Ranked variants of an antibody Fv against an S4 domain-containing protein

The target was an RNA-binding S4 domain-containing protein from Acetobacteraceae, possibly one domain of it: MSDYQRLDQWLYYARVAKTRSLCAAIVSKGRIRINRQVTDKPHAKLRVGDVLTLPLRPQEPIRVWRIAELGCRRGPAAEASQLYEIIQEE

The starting binder was an antibody Fv with a heavy and a light chain: VH: EVQLVQSGAEVKKPGESLKISCKGSGYTFTSYLIGWVRQMPGKGLEWMGLINPDFSIARYSPSFQGQVTISADKSITTAYLQWSSLKASDTAMYYCARVPRGDGSRIYDLWGQGTLVTVSS VL: DIVMTQTPLSSPVTLGQPASISCRSSQSVLDSDGKNYLSWLQQRPGQPPRLLIYEASNRASGVPDRFSGSGAGTDFTLKISRVEAEDVGVYYCMQSLYLPETFGGGTKVEIK

Predicted starting complex, target first:
């Protein structure tokens, strides 16, 4: 039983972008923080309880999510939203 | 023939462990998730959870989280449902069913024959 | 959890006559992709469930055209245009938009 998931895979299941390749590209451009640390590795290990900051773009609202579940598939948007809890930055 | 074949009926006592199986054949096993469904005697259907056998990552209904373990061994195309300590209230028919892995897929298109688990003291 | 409520609990029907089963969800099962994540299952006596209808209105492979599904959002209907002896069993609606996936309580179709 794995206790982590690849960041790009998790982002794809969470419907952050339409394809896994787009999710990997977002990560590679340094647009994601895990626990306040910027990462550029699509294979970075993501665990339940981690805090993501995404996307890091000047024109878009910053989202801060706590990882609630690892994903097993790319489900509908309602299922995907269950993979995280929206938190406000403090 | 495309099928899900479950292990045979079980008669157990409270406190005993149990692992029942669901073997897929005739199709590409890792192209599907496997879900588990409970049906208590004379009652309706209850979703327990599902597993992606390619990554061995499972999602559980809150009602069953921590009560059972869902696992898979893709090398023998088999999914499992496991209890560490059975209760009399676990007496039920248990079904496995598959769902395609595709984007947005939700179709339980093939069901196993069921495994009757009877737990009595 | 999304609660699925089926009516009636029992539907005794004369052979060859129509049957209609209602399913109501406690919140919409229509997703932003335009799909209703609502399935209908049939469970004949002593048998596992069988998929009849997916996405509210699409018949699964091998399902006779006397079965039809309709509805959207929170209200769904399964119709059997002419009930045959082999249609005896319990019918369940199931939502799959949100985990946990949840079932209606079932409707028993029987011949009177």

The site centred on a target loop running from Glu69 to Pro76 and on the helical residues just beyond it, including Ala78, Glu79 and Gln82. It mixed acidic side chains with the basic Arg15, Arg73 and Arg74, while Cys72 and Pro76 offered nonpolar surface. The heavy chain lay mainly over the loop, and the light chain over Pro76 and the helix.

Every structure and effect reported here came from computational prediction of the interface, not from measurement. Numbering is sequential along each chain. Each candidate was made from, and compared with, the best design at that point, called the parent.

The first candidate, heavy N52G with light S96R/L99K, was predicted to be strongly deleterious. In the parent, heavy Asn52 hydrogen-bonded to the backbone of target Cys72, light Leu99 rested against target Glu79, and light Ser96 grazed target Pro76. Glycine cannot make that side-chain bond, but the candidate had no reliable modelled placement, and no single edit could be blamed.

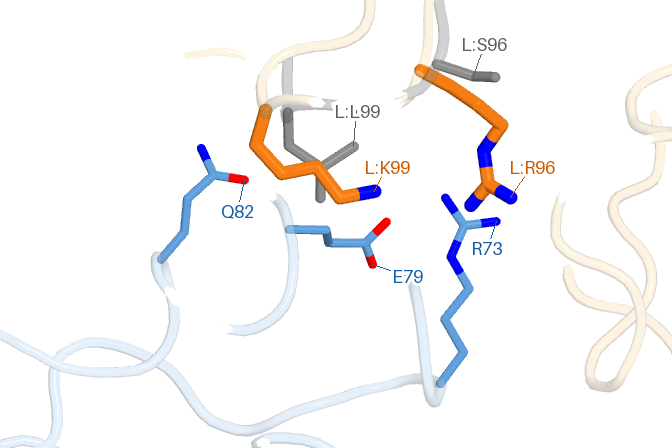
Light S96R/L99K overlaid on the parent's pose near target Arg73, Glu79 and Gln82, with old side chains gray, new ones orange and target residues blue. The close-ups each come from a single predicted structure, whose polar contacts are dashed; some don't hold up in repeat predictions, and the text doesn't count them.

Light Y37L/L99R gave a large predicted loss. Light Tyr37 had lain against target Pro76, a common pairing of aromatic ring and proline. The edits removed that ring and put a charge in place of the leucine beside target Glu79. Either could have mattered, and the new complex was too uncertain to interpret.

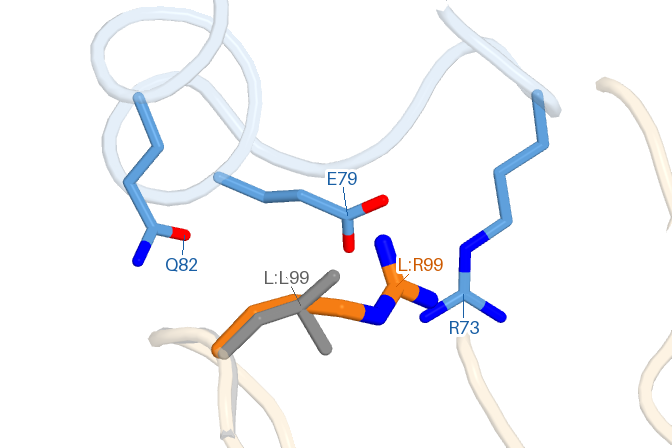
Light L99R overlaid on the parent's pose, with target Arg73, Glu79 and Gln82.

Heavy S105W/R106E with light L97D was predicted to be beneficial and became the parent. Heavy Arg106 in CDR-H3 had formed a salt bridge with target Glu79 but also sat close to the like-charged target Arg73. Neither new heavy residue held a steady contact. Light Asp97 kept the backbone hydrogen bond to target Glu79 while giving up the leucine's packing, and light Asp31 gained contacts along target Pro76 to Ala78. Relief of repulsion near target Arg73 may have contributed, although the edits were not separated.

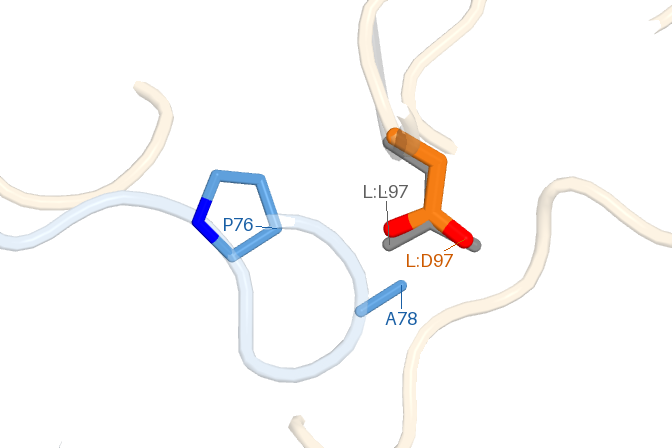
Light L97D beside target Pro76 and Ala78.

Heavy R101T produced a large predicted loss. This CDR-H3 position made only glancing contact before and after, so its own contacts did not explain the result. Elsewhere, heavy Asp103 lost its salt bridge to target Arg15 and light Asp31 lost contacts with target Ala77 and Ala78, suggesting that the arginine supported the interface indirectly.

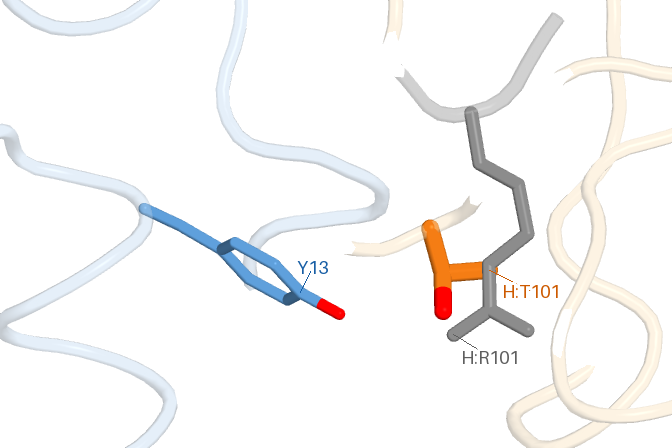
Heavy R101T near target Tyr13.

The charge reversal heavy R59E was predicted to be strongly deleterious. Heavy Arg59 in CDR-H2 had formed a salt bridge with target Glu69 and also leaned on target Cys72. No dependable pose emerged, plausibly because an attractive pair had become two neighbouring acids.

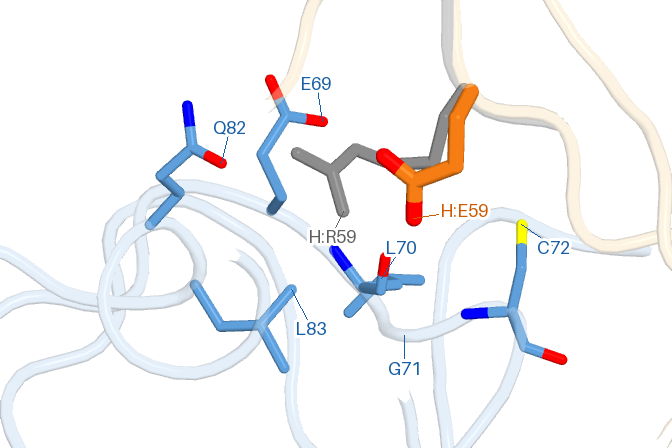
Heavy R59E overlaid on the parent's pose, near target Glu69, Cys72 and Gln82.

Heavy L33I with light D97L led to a predicted loss. The branched isoleucine in CDR-H1 still touched target Arg73 but no longer packed against Cys72. Light Leu97 recovered its contacts with target Pro76 and Ala78, while light Asp31 lost its own with the same residues. Restoring that nonpolar packing was therefore not enough to favor this pair of edits.

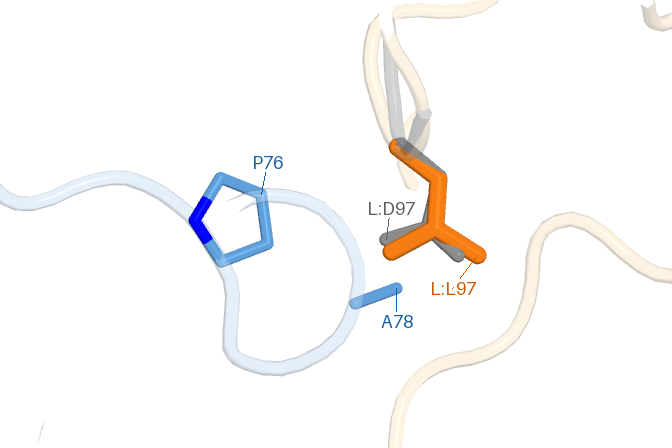
Light D97L beside target Pro76 and Ala78.

For heavy N52I, the predicted loss was large. Isoleucine is close to asparagine in size but lacks the amide that bonded to the backbone of target Cys72. The candidate could not be placed with confidence, consistent with this CDR-H2 position needing a polar group to hold the loop.

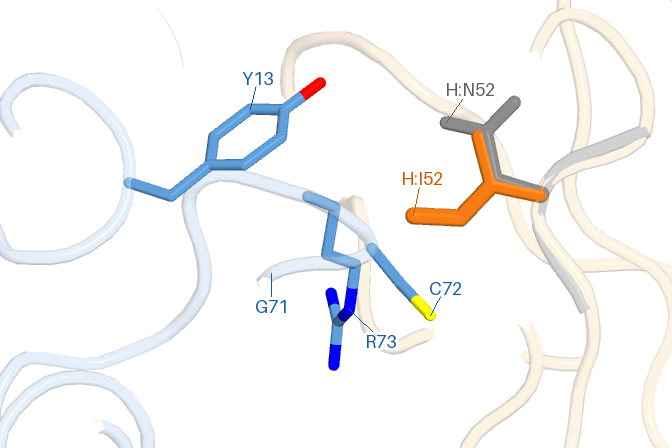
Heavy N52I overlaid on the parent's pose, with target Tyr13, Gly71, Cys72 and Arg73.

Heavy A58T with light D31N/L99R was predicted to be strongly deleterious. Heavy Ala58 had scarcely reached target Cys72, whereas light Asp31 had hydrogen-bonded to the backbone of target Ala77 and Ala78, and light Leu99 had packed against target Glu79. The light edits thus altered the better-connected positions, but without a trustworthy pose the cause stayed open.

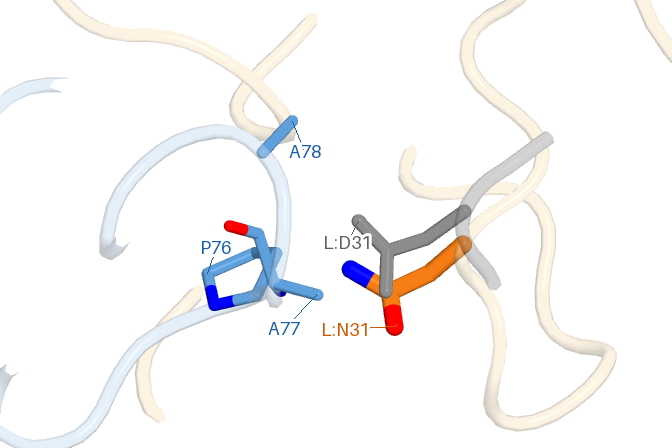
Light D31N overlaid on the parent's pose, with target Pro76, Ala77 and Ala78.

Combining heavy I57P with light D31L/Y37M gave a predicted loss, and the binder adopted a different pose. Heavy Ile57 had covered target Leu70 and Cys72, while the proline met target Glu85. Light Leu31 lacked the aspartate's hydrogen bonds and only brushed target Arg15 and Arg74, though light Met37 remained on target Pro76. The rearrangement obscured the part played by each edit.

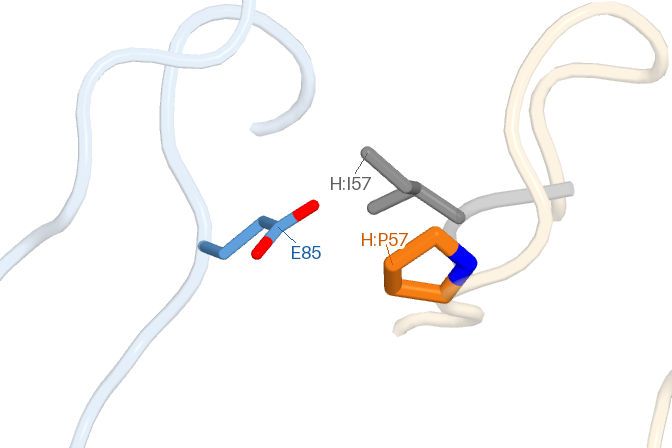
Heavy I57P near target Glu85, with the parent overlaid on the new pose.

Light L99Y alone was predicted to be strongly deleterious. The CDR-L3 leucine had packed against target Glu79 while its backbone bonded to target Gln82, and the tyrosine candidate had no well-defined placement. Since tyrosine can offer the same backbone bond, the preference probably lay in the size or shape of the side chain.

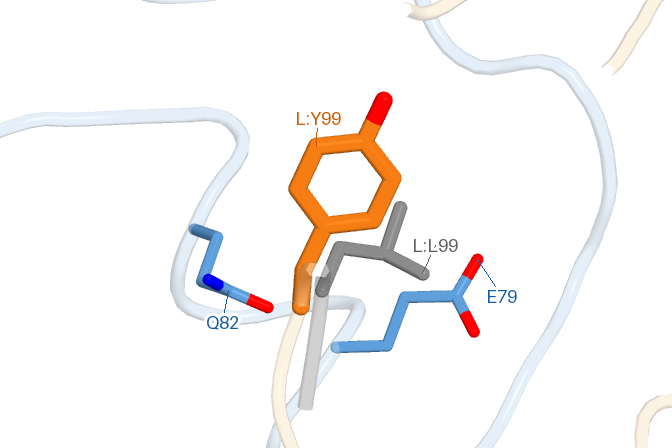
Light L99Y overlaid on the parent's pose, with target Glu79 and Gln82.

Light D31Y/L99S resulted in a large predicted loss. A bulky ring replaced the aspartate that bonded to the start of the target helix, and a small polar residue replaced the leucine on target Glu79. Crowding at one position or lost packing at the other was conceivable, but the modelled complex was too uncertain to tell.

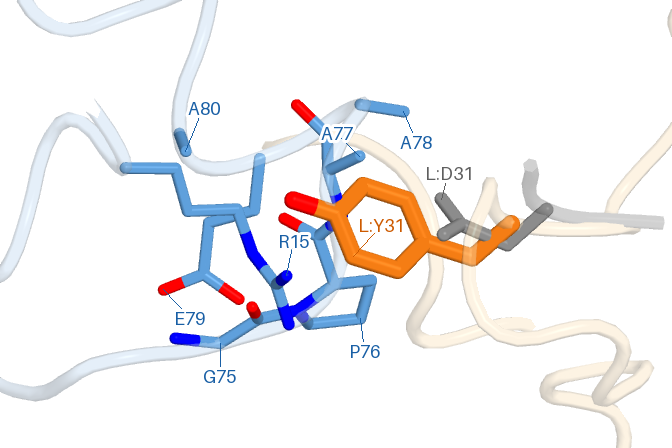
Light D31Y overlaid on the parent's pose, with target Arg15 and Gly75 to Ala80.

Heavy F55E brought a predicted gain and was carried forward. The CDR-H2 phenylalanine had simply rested on target Tyr13. Glutamate kept that contact, added a hydrogen bond to the tyrosine and reached target Gln9, so a hydrogen-bond acceptor appeared to suit this polar edge. Heavy Glu106 also settled against target Arg73 and Pro76.

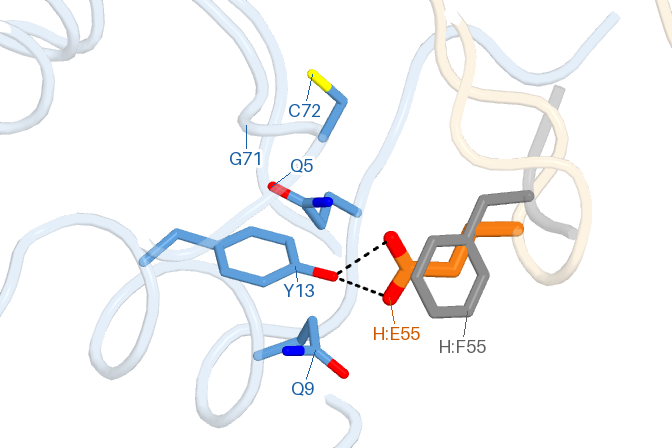
Heavy F55E among target Gln5, Gln9 and Tyr13.

Heavy W105S with light D31S was predicted to be beneficial, and both edits entered the parent. Heavy position 105 had no steady contact with either residue. Light Ser31 only skimmed target Pro76 and Ala77, giving up the aspartate's hydrogen bonds, and light Glu101 came near the like-charged target Glu79. These contacts did not explain the gain, but showed that the bonds were dispensable in this setting.

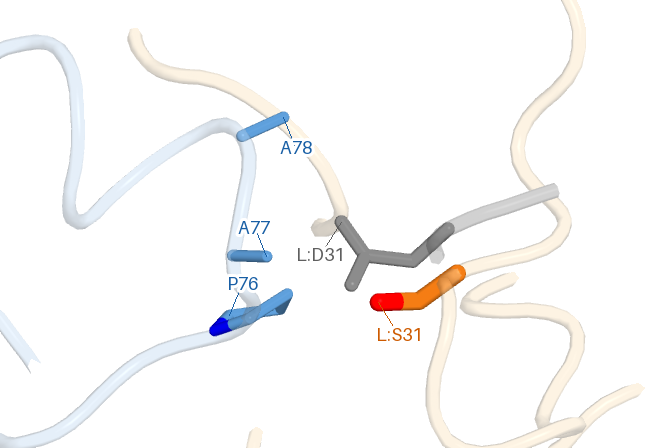
Light D31S beside target Pro76, Ala77 and Ala78.

Heavy D103R with light S31K caused a large predicted loss. Heavy Asp103 had formed salt bridges with target Arg15 and Arg74, whereas arginine there found no stable partner. Light Lys31 lay at the margin of target Ala78, and heavy Glu106 lost a salt bridge it had by then formed with target Arg73. Charge reversal beside a basic patch was the likelier cause, though it was not tested alone.

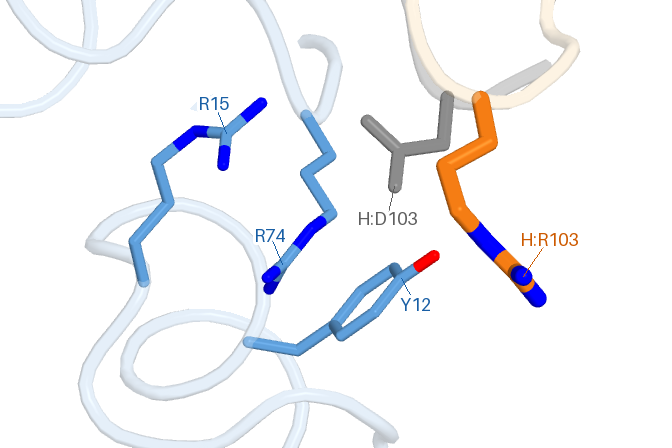
Heavy D103R with target Tyr12, Arg15 and Arg74.

Heavy G102Q was predicted to be roughly neutral and was not kept. The glycine had only grazed target Arg74, and glutamine made no lasting contact. Heavy Glu55 gained a hydrogen bond to target Gln5 as heavy Glu106 lost its salt bridge. The position seemed to have room for a side chain without profiting from it.

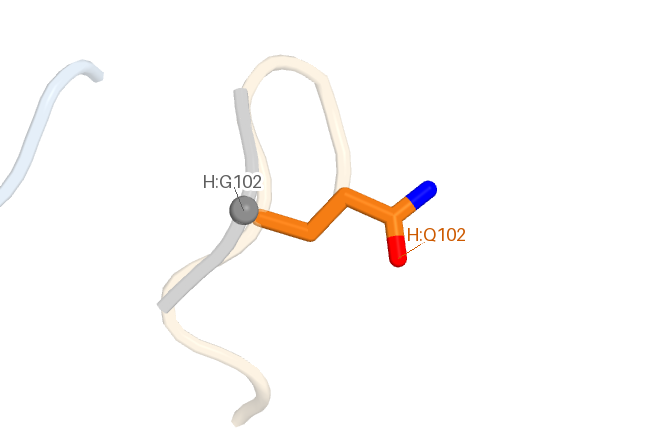
Heavy G102Q, with no target residue close enough to be drawn.

With light Y37R/L99Y, the predicted effect was deleterious. Light Arg37 still lay on target Pro76, and light Tyr99 kept the contacts with target Glu79 and Gln82, so tyrosine could be accommodated here. Heavy Arg59 lost its packing on target Glu69 and gained a salt bridge to Glu79, while heavy Glu106 lost its bridge to target Arg73. The cost may have come from these neighbouring shifts.

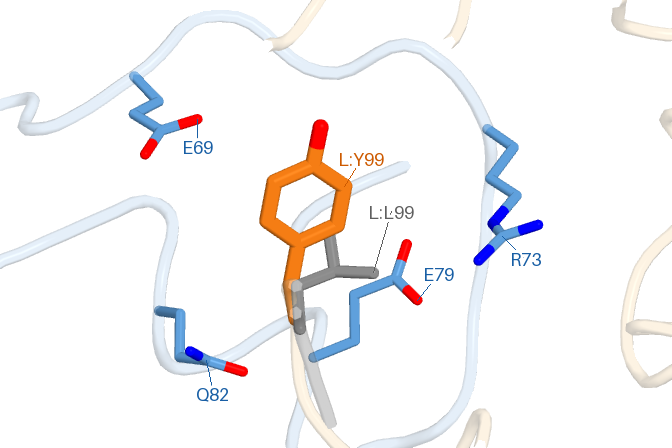
Light L99Y with target Glu69, Arg73, Glu79 and Gln82.

Heavy L33D/E106V yielded a predicted gain and became the parent. Heavy Val106 kept the packing on target Arg73 and Pro76, shedding both the salt bridge to Arg73 and a like-charge approach to target Glu79. Heavy Asp33 touched target Cys72 and Arg73 more lightly than leucine had. New hydrogen bonds joined heavy Glu55, Ser56 and Arg101 to target Gln5, Ser2 and Cys72, respectively. An uncharged residue may suit a position between opposite target charges, but neither edit was isolated.

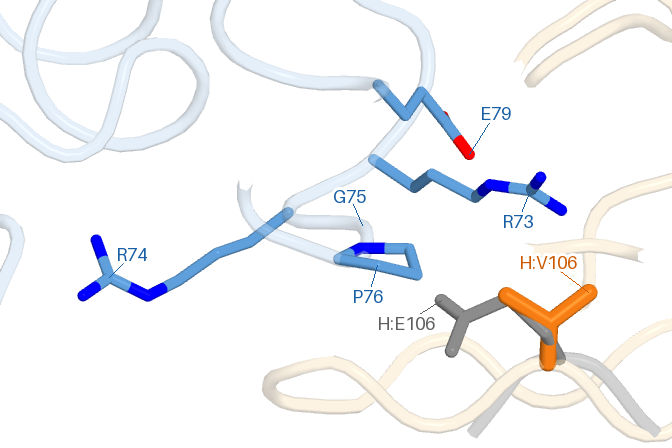
Heavy E106V with target Arg73 to Pro76 and Glu79.

Light S31Y/L99R was predicted to be strongly deleterious. Light Tyr31 packed against target Ala77, and light Arg99 kept the leucine's contacts while adding a salt bridge to target Glu69. Heavy Arg101, however, lost its bond to the backbone of target Cys72. The contacts did not readily account for so large a loss.

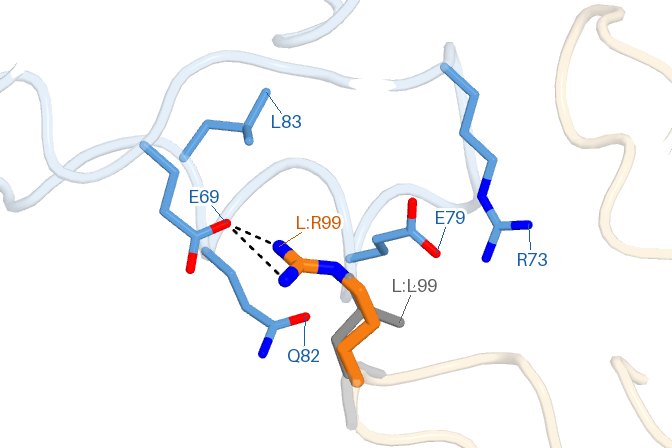
Light L99R with target Glu69, Arg73, Glu79, Gln82 and Leu83.

The best design overall carried heavy L33D/F55E/R106V and light D31S/L97D, a large predicted gain over the start: VH: EVQLVQSGAEVKKPGESLKISCKGSGYTFTSYDIGWVRQMPGKGLEWMGLINPDESIARYSPSFQGQVTISADKSITTAYLQWSSLKASDTAMYYCARVPRGDGSVIYDLWGQGTLVTVSS VL: DIVMTQTPLSSPVTLGQPASISCRSSQSVLSSDGKNYLSWLQQRPGQPPRLLIYEASNRASGVPDRFSGSGAGTDFTLKISRVEAEDVGVYYCMQSDYLPETFGGGTKVEIK

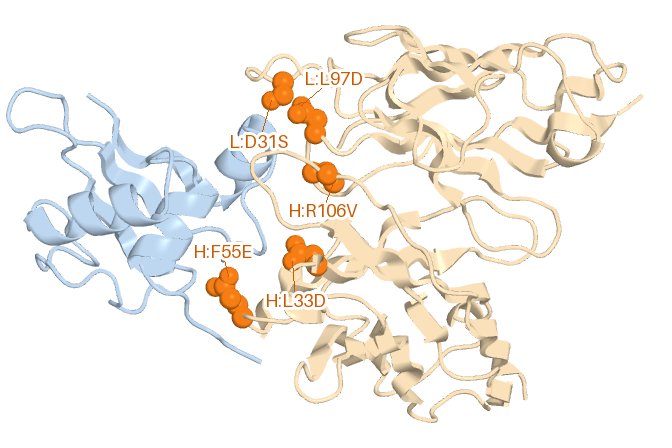
The whole final complex, with the target pale blue, the binder pale orange and side chains that differ from the start as orange spheres.

Taken together, the predictions favored a binder that held the target loop through backbone hydrogen bonds and matched the charges around it. In the confidently modelled final interface, heavy Asn52 and Arg101 bonded to the backbone of target Cys72, and heavy Gly104 to that of target Arg74. Heavy Arg59 paired with target Glu69, heavy Asp103 with target Arg15 and Arg74, and light Glu101 with target Arg73. Packing came from heavy Leu50, Ile57 and Val106 and from light Tyr37, Tyr98 and Leu99.

Single edits supported asparagine at heavy 52, glutamate at heavy 55, arginine at heavy 59 and 101, and leucine at light 99. Aspartate at heavy 33 and light 97, valine at heavy 106 and serine at light 31 were favored only in combinations. The predictions argued against reversing the charge at heavy 59 or, less directly, heavy 103, and against removing the amide at heavy 52. Every candidate that replaced light Leu99 or Tyr37 was a predicted loss, although the tyrosine was never edited alone, and added contacts did not by themselves signal a better design.